Client: A tryptophan on a helix stands out at this site on a Thermococcus nucleotidyltransferase, and a nanobody is the binder.

The target sequence: MKEKELIKETVVEVCRELGIGLEDIILFGSRARGDFRKDSDWDILIVTGRELSWRERLHLSGEIRKRLAKRGMPIDVLIISREKLDKLKNDPGYVYSYALSEGIRV

The starting nanobody: QVQLVESGGGLVQAGGSLRLSCAASGRTSSINVMGWFRQAPGKERESVAAIRLRRGTTHYADSVKGRFTISRDNSKNTVYLQMNSLKPEDTAVYYCAASERRGIVDHGDYDYWGQGTQVTVSS

Folding the sequences together gives this model.
């Protein structure tokens, strides 16, 4: 609840600052399943409107992790464009299929 | 901490073969996926092949299907890329990467990267 709002606010703010089109934020992993430990990371899939360059991905993920770490939230960020997600979402070998299956939209 | 070291790159004529190796060391028990990526001059780094170490399932880019094979040794600390029927378009620096995720991720989300090995395919 409170953590999801903080994640959403942070991701939306960083994407806006960097000029990156944000399409979706999905919480997945143990925090979404409810089987987390106290020290478990928050696993976040960020869906962007376009493919990001290598540098853009590092900047986006690094800034989000930094801001949430200051709030006591250890976060692990995955980033994928909508186009690539649509291509890969039904492939069980990729993380995206289970992130979407178990995930919670933020 | 995990370190990845690639080997096996070199110069080869079109139609030839090369086998790349990537040895992982350090805290390798946390690694679930390993893959090969490549970057040609002036281009973005792109996925070539990946393998889920425990299940052995493999994935390939369309451009290399049928020509390249990713495999692992019994220890699951070393992966190989067998590259057959090489074309000049395959010329690139080849990077090994590893992920702690239990599924294959997009290239920018891999946790560990090697320094790369040059593959050059001449006409």
């Amino acid at each position: 609840m409170k953590e999801k709002e903080l994640i959403k606010e942070t991701v939306v703010e960083v994407c806006r600052e960097l000029g990156i089109g944000l399409e979706d934020i999905i919480l997945f992993g143990s925090r979404a399943r409810g089987d987390f430990r106290k020290d478990s990371d928050w696993d976040i899939l960020i869906v962007t409107g376009r493919e990001l360059s290598w540098r853009e991905r590092l900047h986006l993920s690094g800034e989000i992790r930094k801001r949430l770490a200051k709030r006591g939230m250890p976060i692990d960020v995955l980033i994928i464009s909508r186009e690539k997600l649509d291509k890969l979402k039904n492939d069980p070998g990729y993380v995206y299929s289970y992130a979407l299956s178990e995930g919670i939209r933020v | 901490q995990v370190q990845l070291v690639e080997s096996g790159g070199g110069l080869v004529q079109a139609g030839g073969s090369l086998r790349l190796s990537c040895a992982a060391s350090g805290r390798t028990s946390s690694i679930n996926v390993m893959g090969w990526f490549r970057q040609a001059p002036g281009k973005e780094r792109e996925s070539v092949a990946a393998i889920r170490l425990r299940r052995g399932t493999t994935h390939y880019a369309d451009s290399v299907k049928g020509r390249f094979t990713i495999s692992r040794d019994n220890s699951k600390n070393t992966v190989y890329l067998q590259m057959n029927s090489l074309k000049p378009e395959d010329t690139a620096v080849y990077y090994c990467a590893a992920s702690e995720r239990r599924g294959i991720v997009d290239h920018g989300d891999y946790d560990y990267w090697g320094q790369g090995t040059q593959v050059t395919v001449s006409s």

Consultant: Every structure and binding effect here is computed, not measured. Numbering is sequential along each chain. Residues we name above 100 are the binder's, mostly in CDR3; lower ones are the target's unless stated. That tryptophan is Trp54. Each round alters the template, the best design so far.

Client: Arg101 pairs with Asp43 and Asp76, Ile104 lies against Gly93 and Tyr94, Gly108 grazes Trp54 and Arg57, and Asp109 pairs with Arg57. Does R101K/I104F/G108Y/D109S weaken or strengthen association?

Consultant: It is predicted to weaken it. Phe104 keeps isoleucine's contacts and Tyr108 meets Arg57, but Lys101 misses Asp43 and Ser109 holds nothing steadily. The lost salt bridges may explain it.

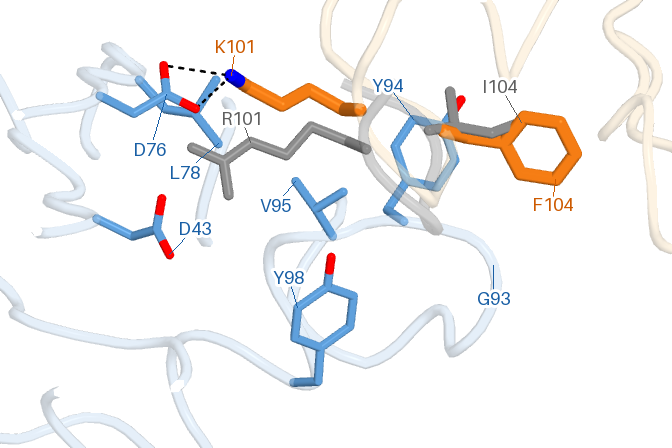
I104F and R101K near target Asp43, Asp76 and Tyr94, with old side chains gray, new ones orange and target residues blue. Only one of the repeated predictions is pictured each time, with dashes for its possible hydrogen bonds; the text counts only contacts that most of the models share.

Client: Asp109 also touches Leu78 and hydrogen-bonds to the Ile79 backbone. Which way does affinity move with just G108R/D109S?

Consultant: Sharply downward, by prediction, with no reliable binding pose. Removing an acid while adding a base beside Arg57 could create repulsion.

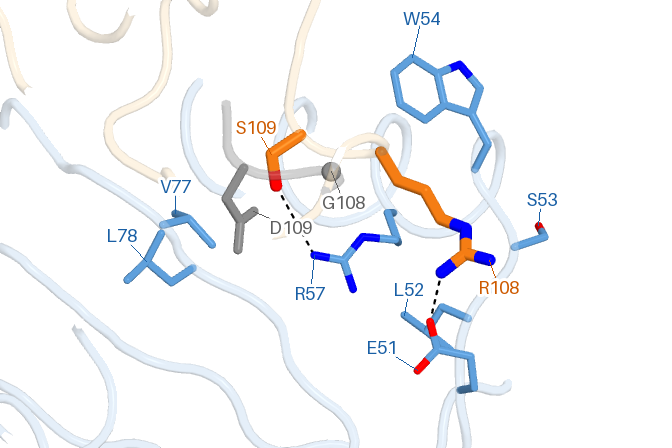
D109S and G108R near target Trp54 and Arg57.

Client: Val105 rests on Leu78 and Val95; Asp106 pairs with Arg57 and Lys84 and hydrogen-bonds to Tyr96. How would binding shift with V105I/D106P?

Consultant: It would likely weaken in the model. Ile105 makes only glancing contact. Pro106 rests against Tyr94 and Tyr96, but lacks the charge and backbone NH that probably help here.

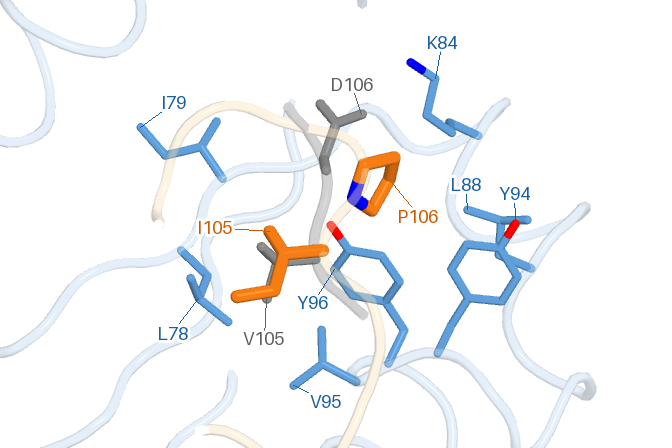
D106P and V105I near target Leu78, Lys84 and Tyr96.

Client: The binder's Arg52 brushes Pro92 and Gly93, and Gly103 skims Gly93 through Val95. Tell me if R52G/R101E/G103P/D106E, which also replaces two salt-bridging residues, compromises binding.

Consultant: Yes, severely, the prediction says, and the pose is uncertain. Glu101 would face two aspartates, a plausible source of repulsion, though no change is tested alone.

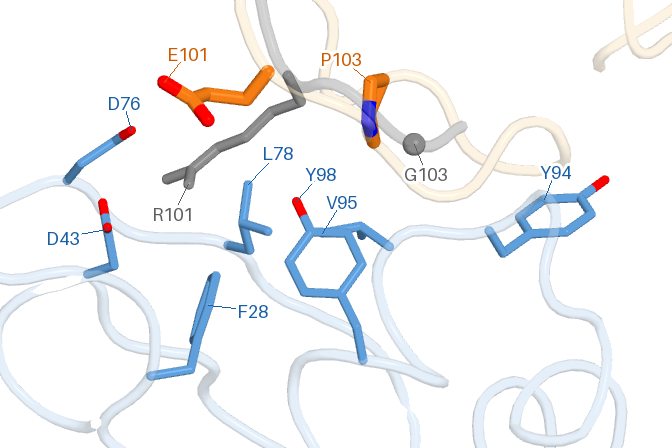
R101E and G103P, overlaid on the template's pose, near target Asp43, Asp76 and Val95.

Client: With D106G/G108T, replacing the partner of Lys84 and the glycine beside Trp54, would the binder hold on more firmly?

Consultant: No, far less firmly as modelled, with no dependable pose. Glycine cannot form salt bridges, and threonine may restrict the loop's shape.

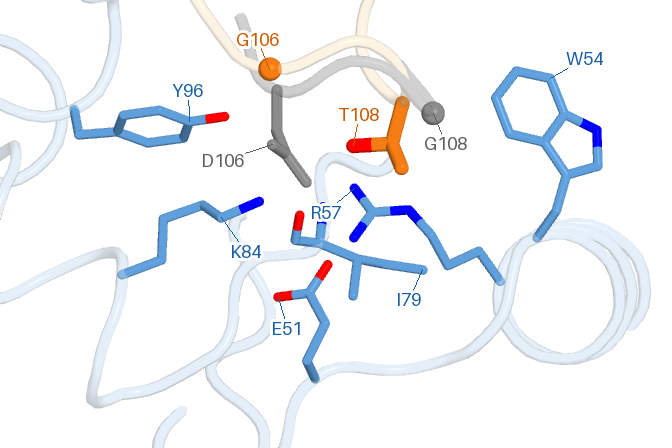
D106G and G108T, overlaid on the template's pose, near target Trp54, Arg57 and Lys84.

Client: His107 leans on Trp54, while Arg101, Val105 and Asp109 all touch Leu78. Explain whether R101G/V105A/H107D/D109N gains or loses affinity.

Consultant: It loses much of its predicted affinity, and no placement is trustworthy. Giving up several salt bridges and some packing at once is probably too costly.

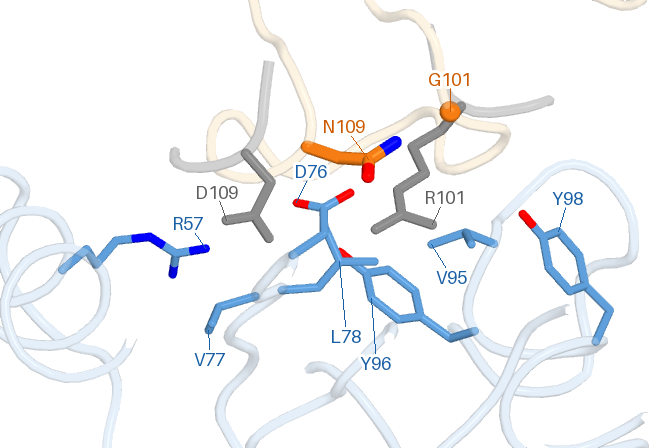
D109N and R101G, overlaid on the template's pose, near target Arg57, Asp76 and Leu78.

Client: The binder's His59, in CDR2, hydrogen-bonds to Asp91 and lies against Gly93 and Tyr94, near Gly103. Does H59R/G103P weaken or strengthen association?

Consultant: It greatly weakens the computed association, leaving the pose unresolved. Arginine could in principle pair with Asp91, so its length or proline's rigidity may be responsible.

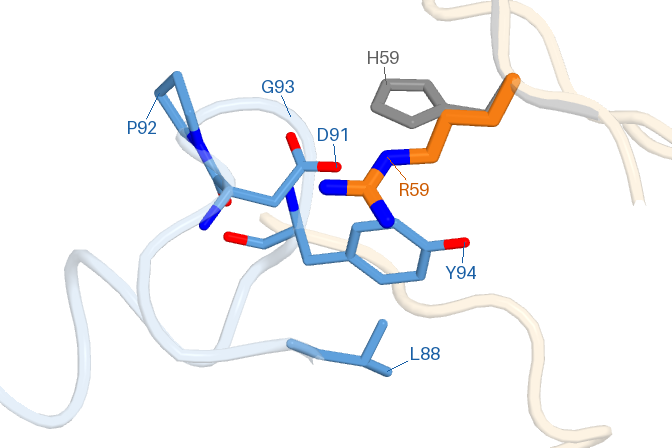
H59R, overlaid on the template's pose, near target Asp91, Gly93 and Tyr94.

Client: Gly103 has little contact, whereas Asp109 engages Arg57, Leu78 and Ile79. Where does affinity go with G103K/D109I?

Consultant: Far downward in the prediction, without a credible pose. Isoleucine has no polar group for the Ile79 backbone or Arg57, which may contribute.

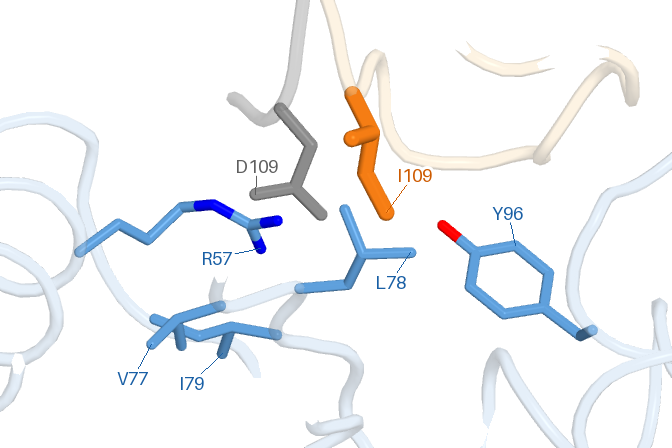
D109I, overlaid on the template's pose, near target Arg57, Leu78 and Ile79.

Client: Ile104, next to that glycine, makes backbone hydrogen bonds with Gly93 and Val95. How would binding shift with G103E/I104K?

Consultant: It is expected to weaken drastically, and no pose is convincing. Two charges may sit poorly against the largely nonpolar surface around Tyr94 and Val95.

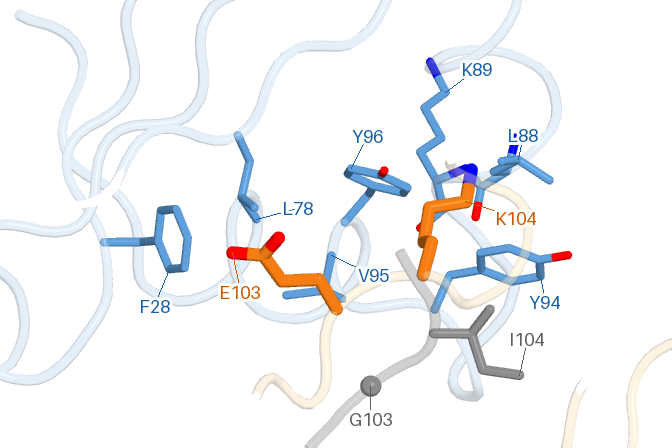
I104K and G103E, overlaid on the template's pose, near target Phe28, Tyr94 and Val95.

Client: Arg102 has no stable contact, and Gly103 only skims the surface. Tell me if R102K/G103Y compromises binding.

Consultant: It doesn't; it strengthens predicted binding, and this becomes the template. Tyr103 settles against Phe28, Val95 and Tyr98 and hydrogen-bonds to Asp43, which Lys102 just grazes. The pose shifts, costing Arg101 its Asp43 salt bridge and Ile104 its Gly93 bond. Tyrosine plausibly fills space that glycine leaves empty, its ring suiting the nonpolar residues and its hydroxyl the acid, although the changes aren't separated.

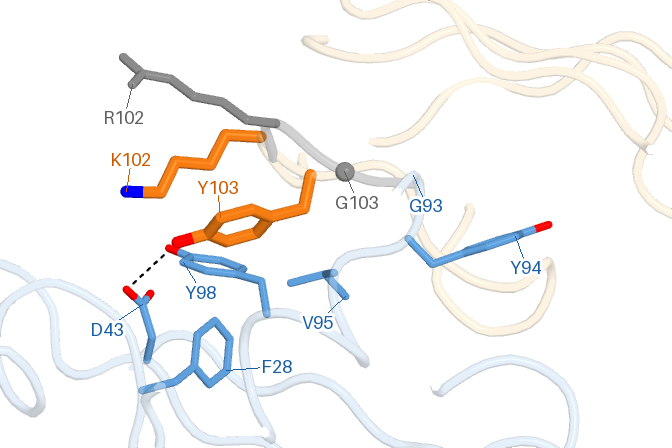
G103Y and R102K near target Phe28, Asp43, Val95 and Tyr98.

Client: Arg101 now pairs with Asp76 but sits near Arg65. Val105 touches Leu78, Asp109 still pairs with Arg57, and Tyr110 has no lasting contact. With R101S/V105A/D109Q/Y110F, would the binder hold on more firmly?

Consultant: Yes, more firmly as computed, so all four changes join the template. Ser101 hydrogen-bonds to Asp76, and Lys102 now pairs with Asp41 and Asp76. Ala105 meets Tyr96, Gln109 lies along Leu78 and Ile79 while keeping the bond to the Ile79 backbone, and the Phe110 backbone bonds to Trp54. Shrinking residue 101 may ease repulsion from Arg65 and let Lys102 take over the acids, but credit belongs to the set.

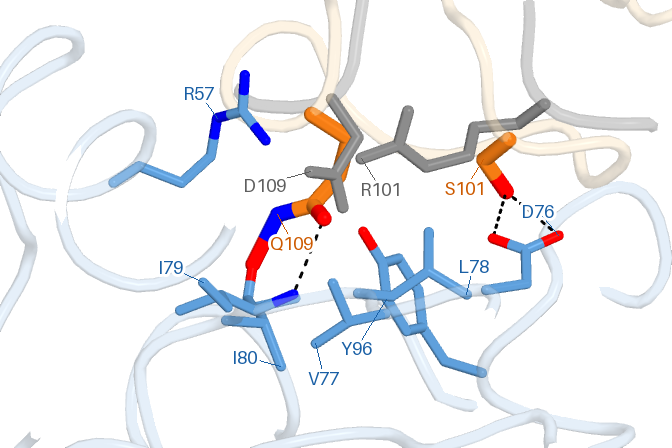
D109Q and R101S near target Arg57, Asp76, Leu78 and Ile79.

Client: Asp106 pairs with Lys84 and contacts Leu88 and Tyr96; Gln109 holds the Ile79 backbone. Explain whether D106F/Q109Y gains or loses affinity.

Consultant: It loses heavily in the prediction. Phe106 lies against Lys84, Leu88 and Tyr96, and Tyr109 against Arg57 and Ile79. But the Lys84 salt bridge and Ile79 hydrogen bond vanish, as do Phe110's bond to Trp54 and Asp111's pairing with Arg57. Packing apparently cannot replace these polar links.

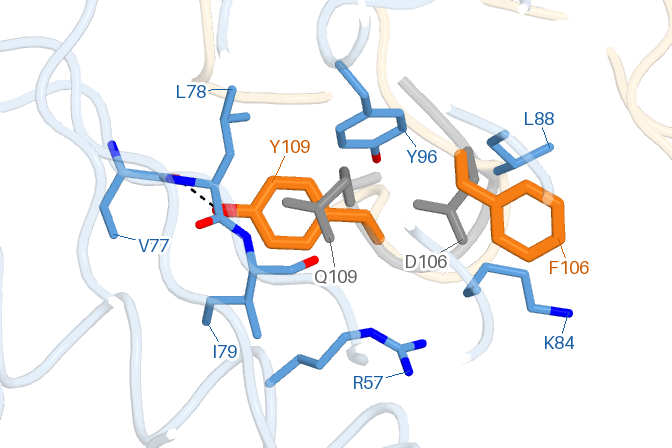
Q109Y and D106F near target Arg57, Ile79, Lys84 and Tyr96.

Client: Tyr103 nestles among Phe28, Asp43, Asp76, Leu78, Val95 and Tyr98, and Ile104 rests on Tyr94. Does Y103K/I104L weaken or strengthen association?

Consultant: It is predicted to weaken it greatly. Lys103 pairs with Asp43 but misses Tyr98, while Lys102 loses its salt bridges to Asp43 and Asp76. Leu104 keeps the backbone bond to Val95 but leaves Tyr94. The neighboring lysines may compete for the same acids.

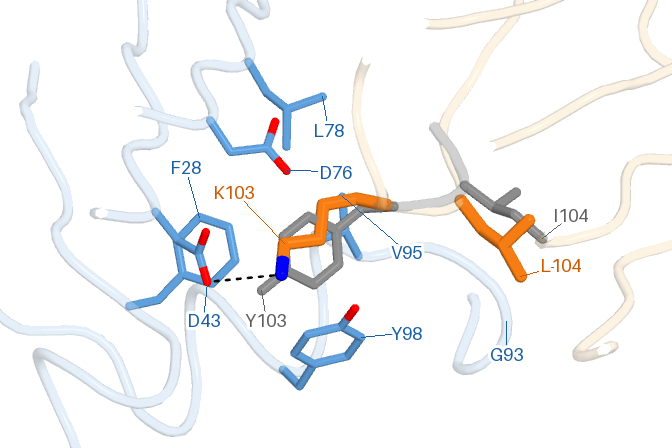
Y103K and I104L near target Phe28, Asp43, Val95 and Tyr98.

Client: Which direction does affinity move with Y103I/I104V, replacing the same partners of Asp43 and Tyr94?

Consultant: Steeply downward as modelled, with no settled pose. Both side chains shrink, and isoleucine cannot hydrogen-bond to Asp43, suggesting that nonpolar character alone is insufficient.

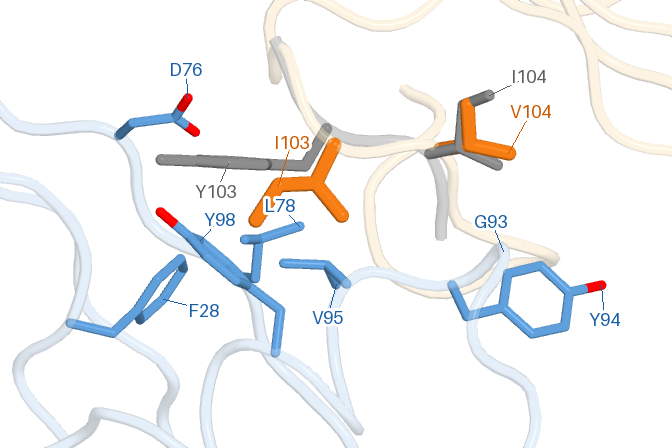
Y103I and I104V, overlaid on the template's pose, near target Phe28, Tyr94 and Tyr98.

Client: Lys102 pairs with Asp41, Asp43 and Asp76, and the Gly108 backbone bonds to Arg57. How would binding shift with K102R/Y103N/D106R/G108L, which also replaces the partners of Phe28 and Lys84?

Consultant: It would likely weaken severely; the model finds no reliable arrangement. Losing the ring and setting arginine beside Lys84 are both plausible causes.

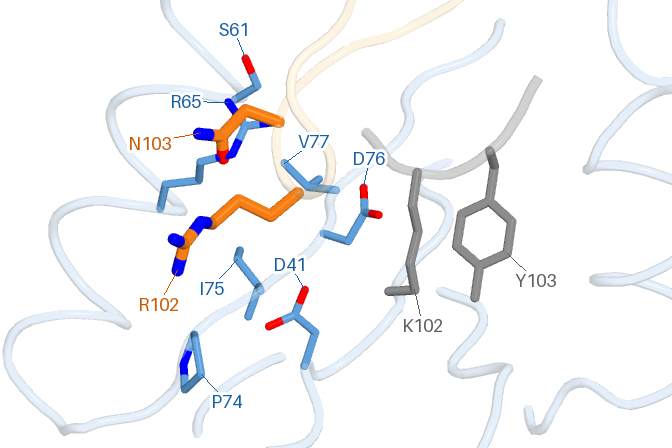
Y103N and K102R, overlaid on the template's pose, near target Asp41, Arg65 and Asp76.

Client: Tell me if K102L/I104V/G108I/F110Y compromises binding. Those positions contact the three aspartates, Tyr94, Arg57 and Trp54, respectively.

Consultant: Yes, predicted binding is badly compromised and the pose is doubtful. Leucine cannot pair with acids, and isoleucine may crowd the loop at 108.

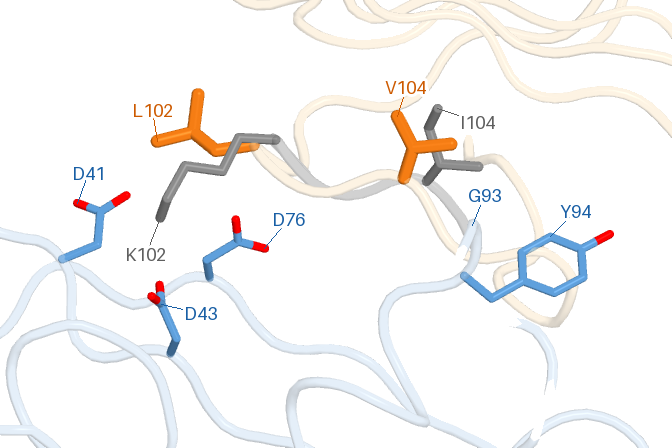
K102L and I104V, overlaid on the template's pose, near target Asp41, Asp43, Asp76 and Tyr94.

Client: Ser101 bonds to Asp76, Ile104 touches Tyr94, Asp106 pairs with Lys84, and Asp111 with Arg57. With S101I/I104L/D106I/D111I, would the binder hold on more firmly?

Consultant: No, far less firmly by prediction, and it cannot be placed with confidence. Nonpolar side chains would leave those charged target residues without their partners, probably at considerable cost.

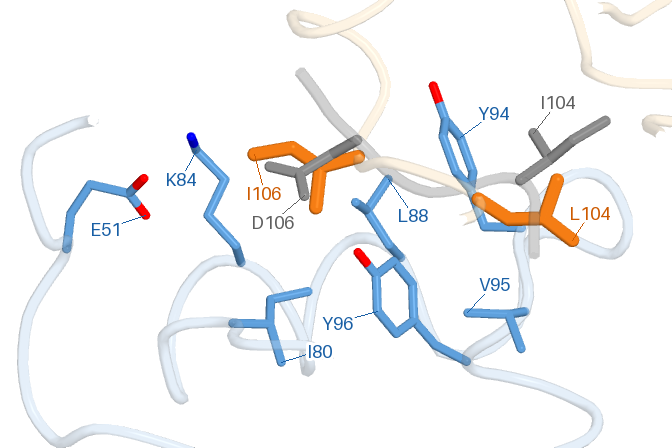
D106I and I104L near target Lys84, Leu88, Tyr94 and Tyr96.

Client: Which design comes out best overall?

Consultant: The one carrying R101S/R102K/G103Y/V105A/D109Q/Y110F, predicted to bind far better than the start, with a confidently modelled interface.

Its sequence: QVQLVESGGGLVQAGGSLRLSCAASGRTSSINVMGWFRQAPGKERESVAAIRLRRGTTHYADSVKGRFTISRDNSKNTVYLQMNSLKPEDTAVYYCAASESKYIADHGQFDYWGQGTQVTVSS

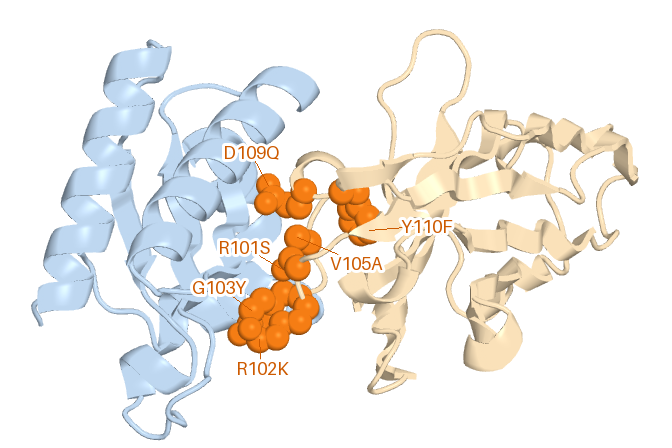
The final complex, target pale blue and binder pale orange, with side chains that differ from the start as orange spheres.

Client: So what does this target want from a binder?

Consultant: The predictions favor tyrosine at 103, spanning the nonpolar patch and Asp43, and lysine at 102 for the three aspartates, with a small serine at 101. They favor isoleucine at 104 against Tyr94, alanine at 105 against Tyr96, glutamine at 109 for the Ile79 backbone, and aspartates at 106 and 111 for Lys84 and Arg57. Phe110 and the framework's Trp113 meet Trp54, while the binder's His59 holds Asp91.

They disfavor removing the ring at 103, enlarging Gly108, placing like charges together, and trading these polar links for nonpolar bulk. Since the changes always come in groups, each single-position preference remains an inference.